The target is bacterial large ribosomal subunit protein bL9: MEVILLKNVANLGVLGDKVKVRSGYGRNYLVPSGFAVSATAENLEAFEARRAELERAAAEVQAAAEARKSLLDGIRLTIARKAGDEGRLFGSVGASDVAAAAVEAGYEVDKTEVRLSSGPFRTTGEYEIALHLYTDVDAVIKLDIIPEA

The starting binder is a nanobody (VHH) of 124 residues: QVQLQESGGGLVQPGGSLRLSCAASGFTLSNYNMSWVRQAPEKGLEWVSTIMNGIGLTYYKDSVKGRFTVSRDNAKNTLYLQMNSLKPEDAAQYYCARVTDDRPPYDDSDGVLRGQGTQVTVSS

The site has three parts. Target Asn28 to Val37 offers backbone hydrogen bonds to binder Asn33, Thr50 and Tyr106. A target helix bearing Arg50, Glu53 and Leu54 meets the binder's CDR2 loop. A patch including target Asp110, Thr112, Arg115, His132 and Thr135 meets CDR3, chiefly binder Arg98, Asp101 and Asp102. Numbering is sequential along each chain and follows no antibody scheme.

Every structure and every effect on binding described here is computed rather than measured. Each round modifies the best design so far, the incumbent, and is compared with it.

## Round 1: position 54

G54A, in CDR2, is expected to help. The glycine has no stable contact, whereas alanine just reaches target Glu53. So light a touch explains little, and the methyl group may also act by limiting the loop's flexibility. Ala54 is carried forward.

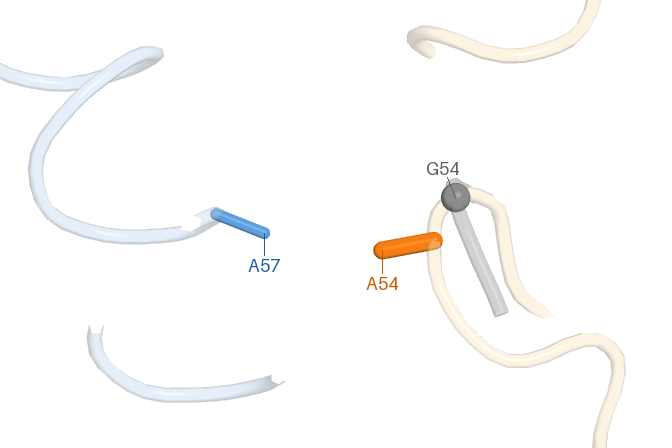
G54A is shown near target Ala57, with the old residue gray, the new side chain orange and the target blue. The close-ups each come from a single predicted structure, whose polar contacts are dashed; the description keeps to bonds found in a majority of the models.

## Round 2: positions 33, 50, 99 and 102

With N33T, T50Y, V99N and D102W, the modelled interaction gets much weaker. In the incumbent, binder Asn33 and Thr50 hydrogen-bond to the target backbone, Val99 rests against target Ser33 and Phe35, and Asp102 forms a salt bridge with target Arg115. The variant cannot be placed reliably, so no single substitution can be blamed. The incumbent stays.

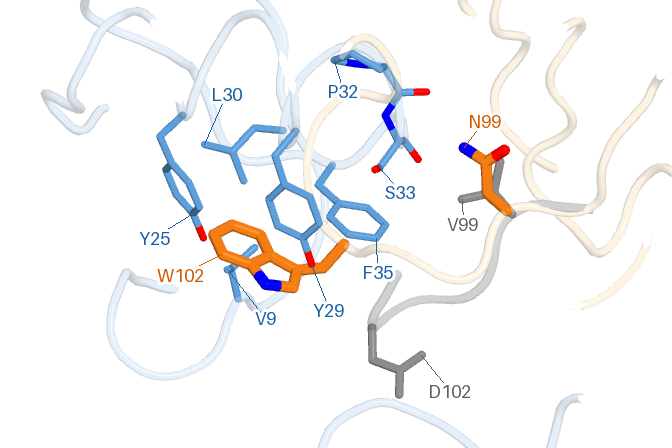
D102W and V99N are overlaid on the earlier pose, with target Tyr29, Ser33 and Phe35.

## Round 3: positions 52 and 54

M52S and A54G, both in CDR2, are together expected to hurt. Serine loses methionine's contact with target Leu6, and glycine gives up the touch on target Glu53, although binder Asp101 gains packing against target Phe35. Because A54G undoes an earlier gain, the cost of serine itself is unclear. Neither is kept.

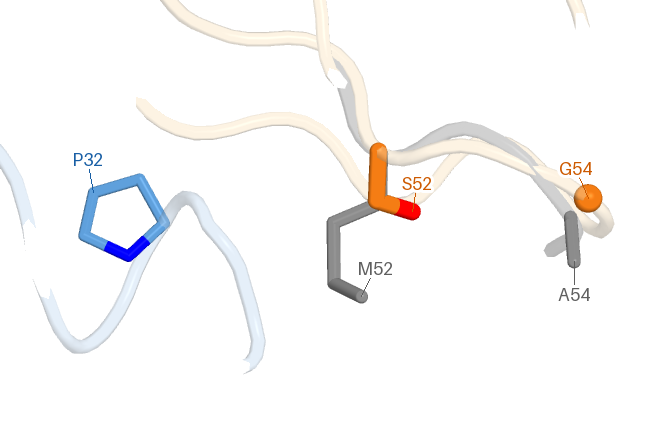
M52S and A54G are shown with target Pro32, the old binder overlaid on the new pose.

## Round 4: positions 33 and 112

Pairing N33A in CDR1 with V112A in CDR3 makes the modelled interaction much weaker. Binder Ala33 cannot reproduce asparagine's hydrogen bond to the backbone of target Ser33, while binder residue 112 only grazes the target before and after. The missing amide is the likelier cause, though contacts also shift around binder Asp101. The pair is dropped.

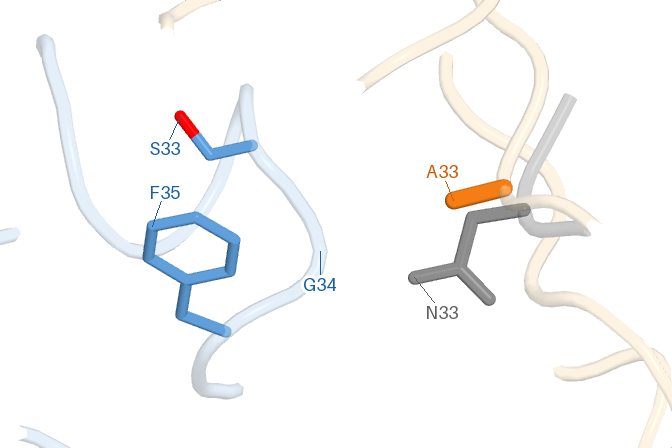
N33A is shown beside target Ser33, Gly34 and Phe35.

## Round 5: positions 57, 102, 110 and 111

L57D, D102P, D110G and G111N are expected to hurt badly, and the incumbent stands. Of the binder residues replaced, only Asp102 has substantial contacts, with target Arg115 and His132. Proline removes its charge and constrains the CDR3 backbone, a plausible cause, but there is no dependable model of the variant complex to check.

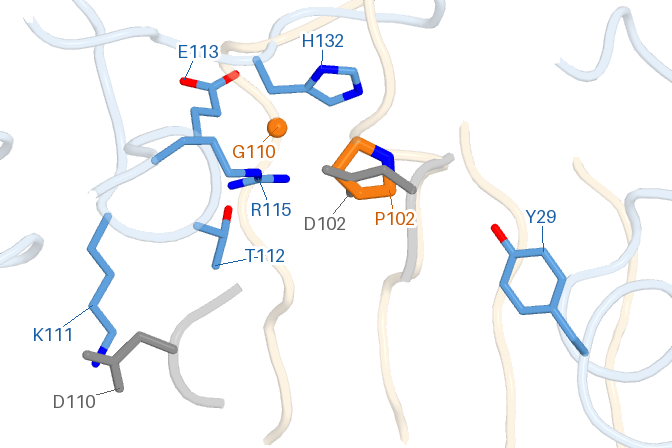
D102P and D110G are overlaid on the earlier pose, near target Lys111, Thr112, Arg115 and His132.

## Round 6: position 59

Y59H leaves the modelled interaction about the same. Histidine keeps this CDR2 position's packing against target Val31 and Val37 and loses that against Gly34. A smaller ring apparently covers the two valines adequately, but with no gain, Tyr59 stays.

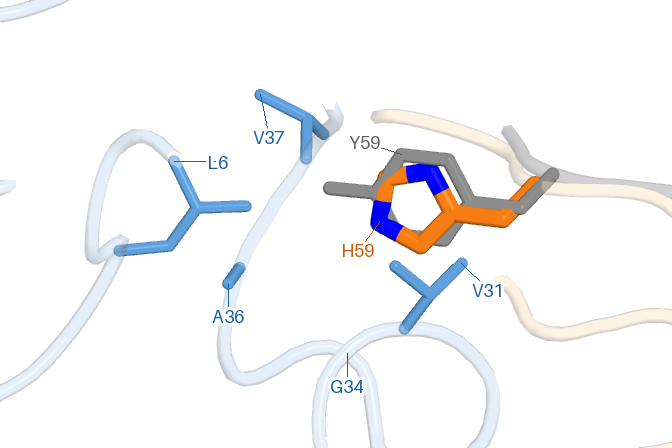
Y59H is shown with target Val31, Gly34 and Val37.

## Round 7: positions 35 and 103

The modelled interaction gets far weaker with S35D and R103E. Binder Arg103 lies near target Arg115, so reversing its charge looks attractive. However, glutamate would follow two aspartates in CDR3, and S35D adds another acid where CDR1 brushes target Pro32. Crowded or buried charge may be responsible, though the variant's placement is too uncertain to tell. Both are discarded.

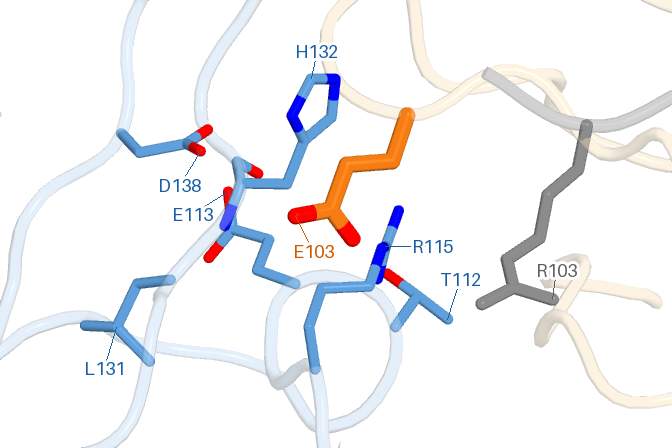
R103E is overlaid on the earlier pose, near target Glu113, Arg115 and Asp138.

## Round 8: positions 100 and 106

T100M and Y106I, both in CDR3, make the modelled interaction stronger. Methionine keeps threonine's light touch on target Phe35 and extends to Thr112 and Arg115. Isoleucine gives up tyrosine's hydrogen bond to the backbone of target Asn28, along with most of its packing there. Meanwhile, CDR2 gains contacts with target Arg50, Leu54 and Ala57. Methionine's reach and the closer CDR2 fit may outweigh the loss. Both substitutions enter the incumbent.

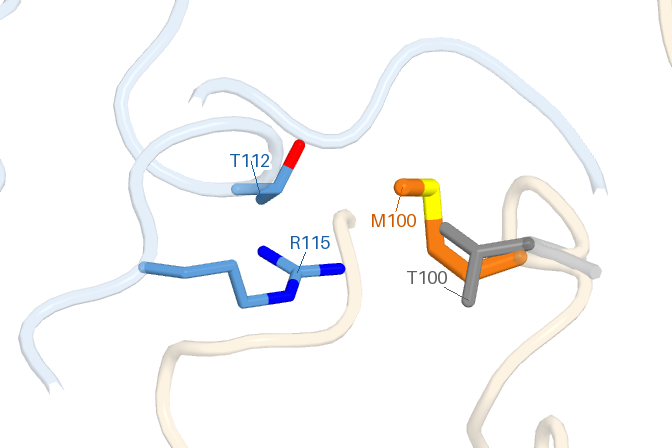
T100M is shown with target Thr112 and Arg115.

## Round 9: positions 33 and 57

N33L with L57I is expected to hurt greatly. Binder Leu33 lies against target Gly34 but loses the hydrogen bond to Ser33, and binder residue 57 moves from target Arg50 to Ala46. Binder Ser35 and Val99 also lose contacts with target Pro32 and Phe35, respectively. Leucine is close to asparagine in size, which suggests that position 33 needs polarity as well as fit. The incumbent is unchanged.

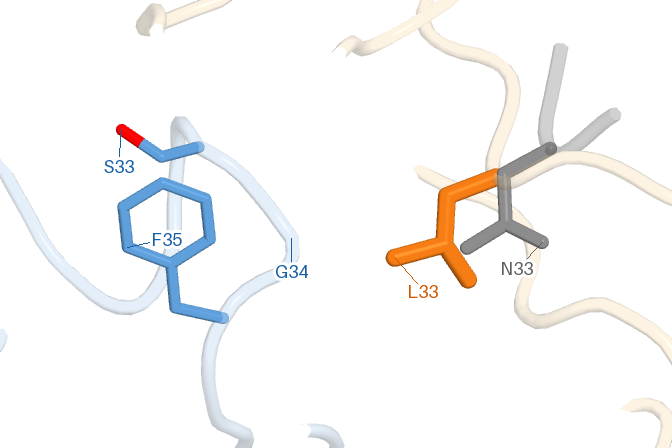
N33L is shown against target Ser33, Gly34 and Phe35.

## Round 10: position 55

I55L is expected to make little difference. Either isomer lies against Glu53, Leu54 and Ala57 on the target helix, so branching seems unimportant in this setting. Elsewhere, binder Ile106 gains packing against target Asn28 while binder Met52 loses target Leu54. Ile55 stays.

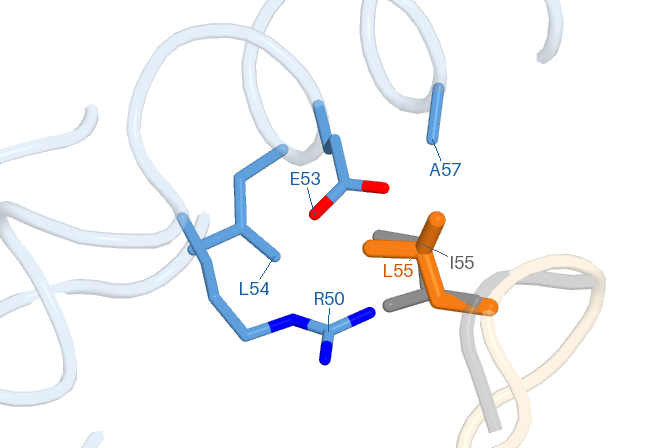
I55L is shown with target Arg50, Glu53, Leu54 and Ala57.

## Round 11: positions 33, 35, 57 and 105

Combining N33Q, S35W, L57Q and P105N weakens the modelled interaction sharply, and none is kept. In the incumbent, Asn33 and Ser35 bond to the backbone of target Ser33 and Pro32, binder Pro105 covers that same pair, and Leu57 meets target Arg50. Larger CDR1 side chains may crowd this close fit, but no trustworthy pose emerges to show it.

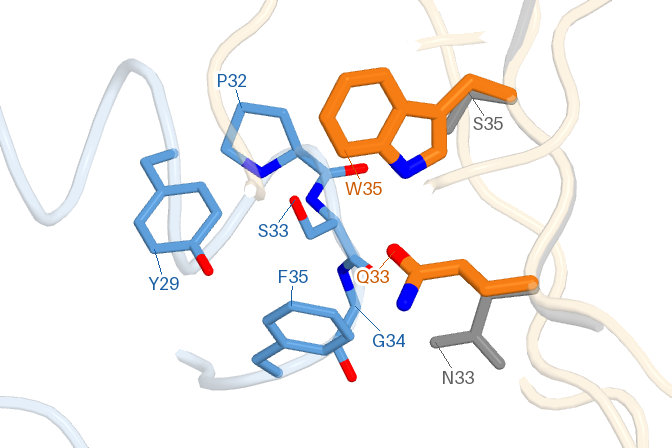
N33Q and S35W are overlaid on the earlier pose, around target Pro32, Ser33 and Gly34.

## Round 12: positions 57 and 106

After L57F and I106Y, the modelled interaction is essentially unchanged. Binder Phe57 adds target Ala46 to the existing contact with Arg50, and Tyr106 recovers its hydrogen bond and packing at target Asn28. Binder Ile55 gains a backbone hydrogen bond to target Arg50 but loses Ala57. The contacts do not explain why these additions bring no benefit. The incumbent holds.

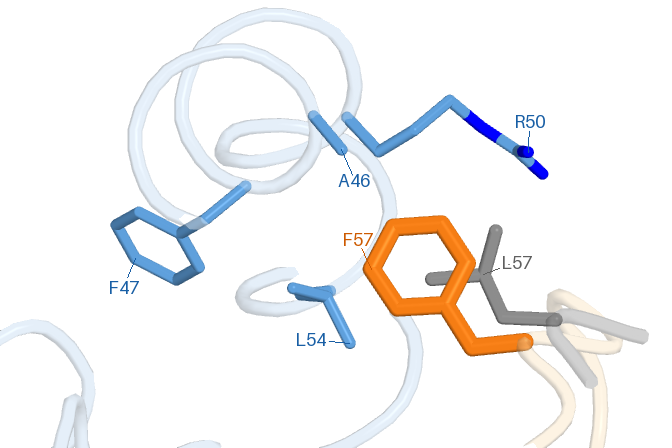
L57F is shown with target Ala46, Phe47, Arg50 and Leu54.

## Round 13: positions 33, 35, 59 and 101

N33V, S35K, Y59R and D101W are expected to hurt severely. Binder Asp101 normally hydrogen-bonds to target His132 and Thr135 amid aromatic side chains, an arrangement that bulky tryptophan is unlikely to preserve. The other substitutions replace CDR1's hydrogen-bonding groups and the ring against target Leu6 and Val37. The variant has no reliable pose and is set aside.

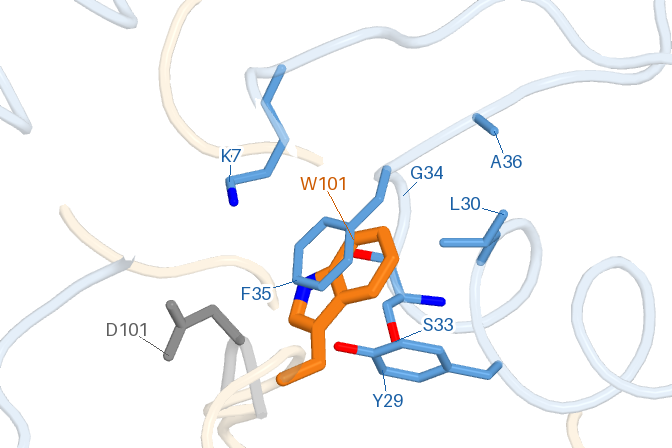
D101W is overlaid on the earlier pose, with target Lys7, Tyr29 and Phe35.

## Round 14: positions 59 and 111

Y59F and G111Y leave the modelled interaction much weaker. Phenylalanine retains the packing against target Leu6 and Val37, but binder residue 111 now skims target Tyr29 instead of Thr112, and the nanobody shifts. Binder Asp101 loses hydrogen bonds to target Tyr29 and His132, while its neighbor Asp102 picks up bonds to His132 and Thr135. A large ring replacing glycine plausibly displaces CDR3. Neither substitution is retained.

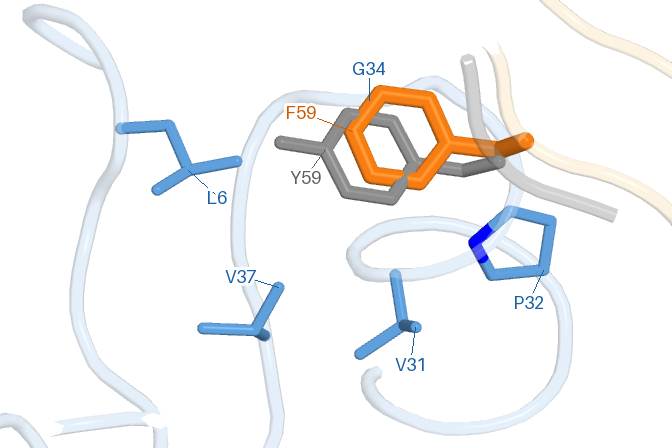
Y59F is shown with target Leu6, Val31 and Val37.

## Round 15: positions 52, 55, 106 and 112

With M52N, I55L, I106Y and V112A, the modelled interaction gets much stronger. Binder Asn52 trades methionine's packing against target Leu6 and Leu54 for a hydrogen bond to the backbone of target Gly34. Binder Leu55 now covers both leucines and target Arg50. Tyr106 regains its bond to target Asn28, and Ala112 remains peripheral. Binder Asn33 and Ala54 add hydrogen bonds to target Gly34 and Arg50, respectively, although some contacts go, including binder Ser35's bond to target Pro32.

I55L alone is neutral in round 10, so the gain may be cooperative, with leucine covering the nonpolar patch while asparagine satisfies the backbone. No substitution can be credited separately, and all four are carried forward.

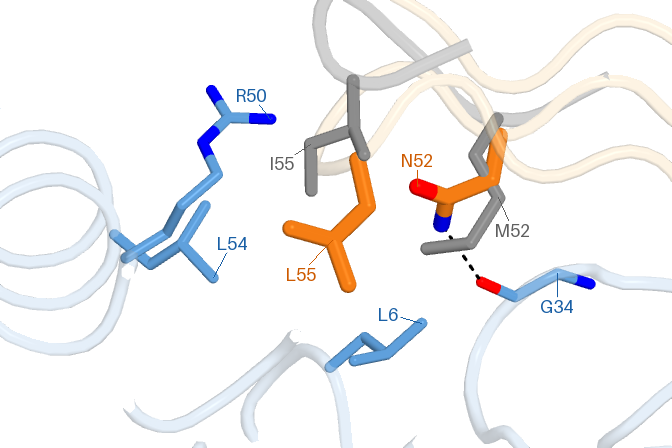
I55L and M52N are shown with target Leu6, Gly34, Arg50 and Leu54, the old binder overlaid on the new pose.

## Round 16: positions 57, 102, 110 and 111

L57M, D102M, D110V and G111Q are expected to hurt considerably. The incumbent's Asp102 pairs with target Arg115, and its Asp110 bonds to the backbone of target Ala95. Its Leu57 meets target Val37, while Gly111 makes only glancing contacts. Replacing both acids with nonpolar groups may explain the result, but the new complex cannot be modelled with confidence. The incumbent remains.

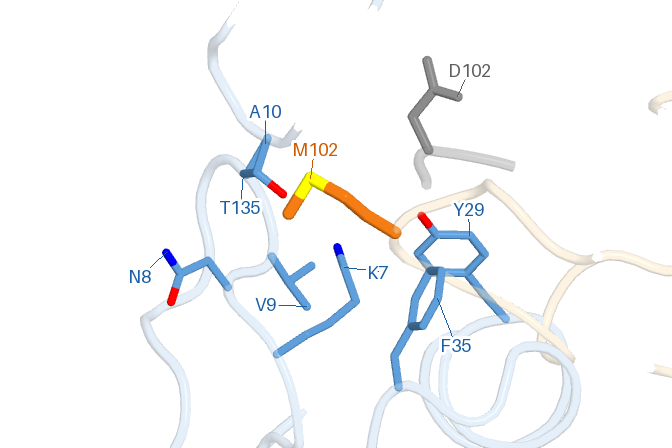
D102M is overlaid on the earlier pose, with target Lys7, Tyr29, Phe35 and Thr135.

## Round 17: positions 99 and 101

The modelled interaction becomes far weaker with V99L and D101W. Binder Val99 fits against target Ser33 and Phe35, and Asp101 by now has a salt bridge to target Lys7 besides its bonds to His132 and Thr135. Added bulk and the lost carboxylate probably disrupt this part of CDR3, although the variant's contacts are uncertain. Both substitutions are dropped.

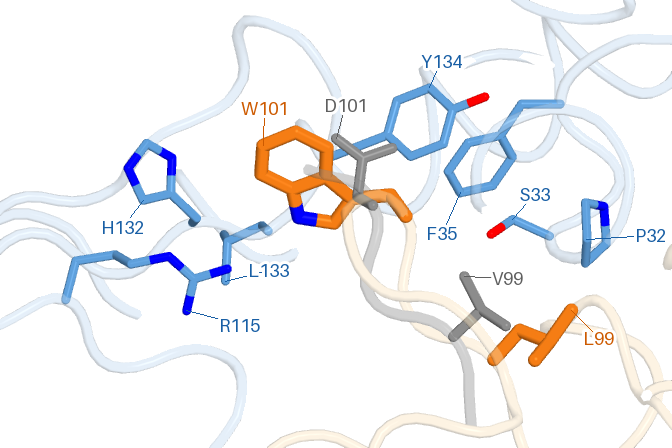
D101W and V99L are shown with target Ser33, Phe35, His132 and Tyr134.

## Round 18: positions 103 and 111

R103I and G111N are expected to hurt. Locally, both look favorable: isoleucine packs against target Arg115 without the charge repulsion, and asparagine hydrogen-bonds to the backbone of target Thr112 and Val114. Among other rearrangements, however, binder Asp101 switches its backbone bond from target Lys7 to Tyr29, and binder Asp110 loses target Gly94. Those shifts may outweigh the gains, but the contacts give no clear answer. The incumbent stays.

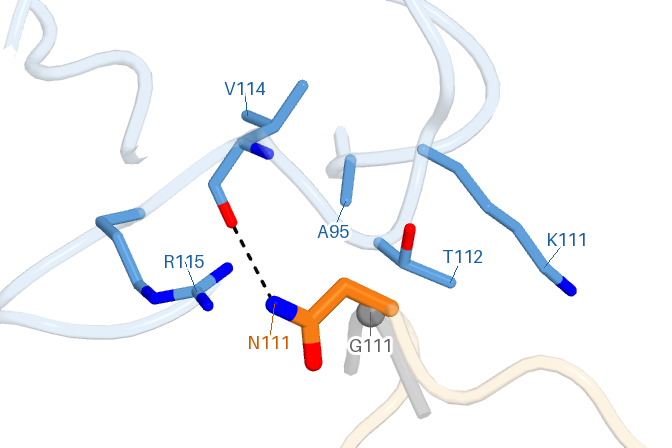
G111N is shown with target Ala95, Lys111, Thr112 and Val114.

## What this target wants

The best design overall is the incumbent from round 15: QVQLQESGGGLVQPGGSLRLSCAASGFTLSNYNMSWVRQAPEKGLEWVSTINNALGLTYYKDSVKGRFTVSRDNAKNTLYLQMNSLKPEDAAQYYCARVMDDRPPYDDSDGALRGQGTQVTVSS

It carries M52N, G54A, I55L, T100M and V112A, with Tyr106 restored. Its modelled interaction is much stronger than that of the starting binder, and its interface is predicted with confidence.

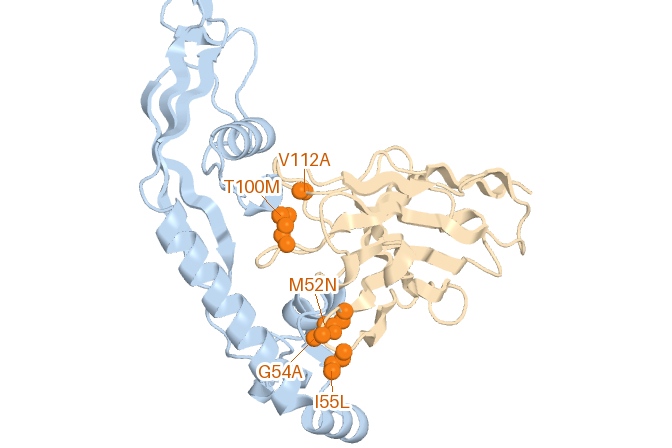
The final complex is shown with the target pale blue, the binder pale orange and the side chains that differ from the start as orange spheres.

The predictions favor compact polar side chains that meet the backbone of target Pro32 to Gly34: binder Asn33, Thr50 and Asn52. Binder Trp47, Val99 and Pro105 pack around them. Binder position 59 accepts tyrosine or histidine, and Tyr106 reaches target Asn28 but appears dispensable.

In CDR3, they favor short acids, Asp101 for target Lys7, His132 and Thr135, and Asp102 for target Arg115. Binder Met100 lies against target Thr112, and binder Arg98, never varied, pairs with target Asp110. Toward the target helix, the preference is for alanine over glycine at binder position 54 and an aliphatic side chain at 55.

The predictions argue against replacing binder Asn33, Asp101 or Asp102, and against enlarging Ser35, Val99 or Gly111. Every such variant is expected to bind more weakly, although each carries several substitutions, so these warnings are inferences. New contacts appear most useful when they leave the existing polar network intact.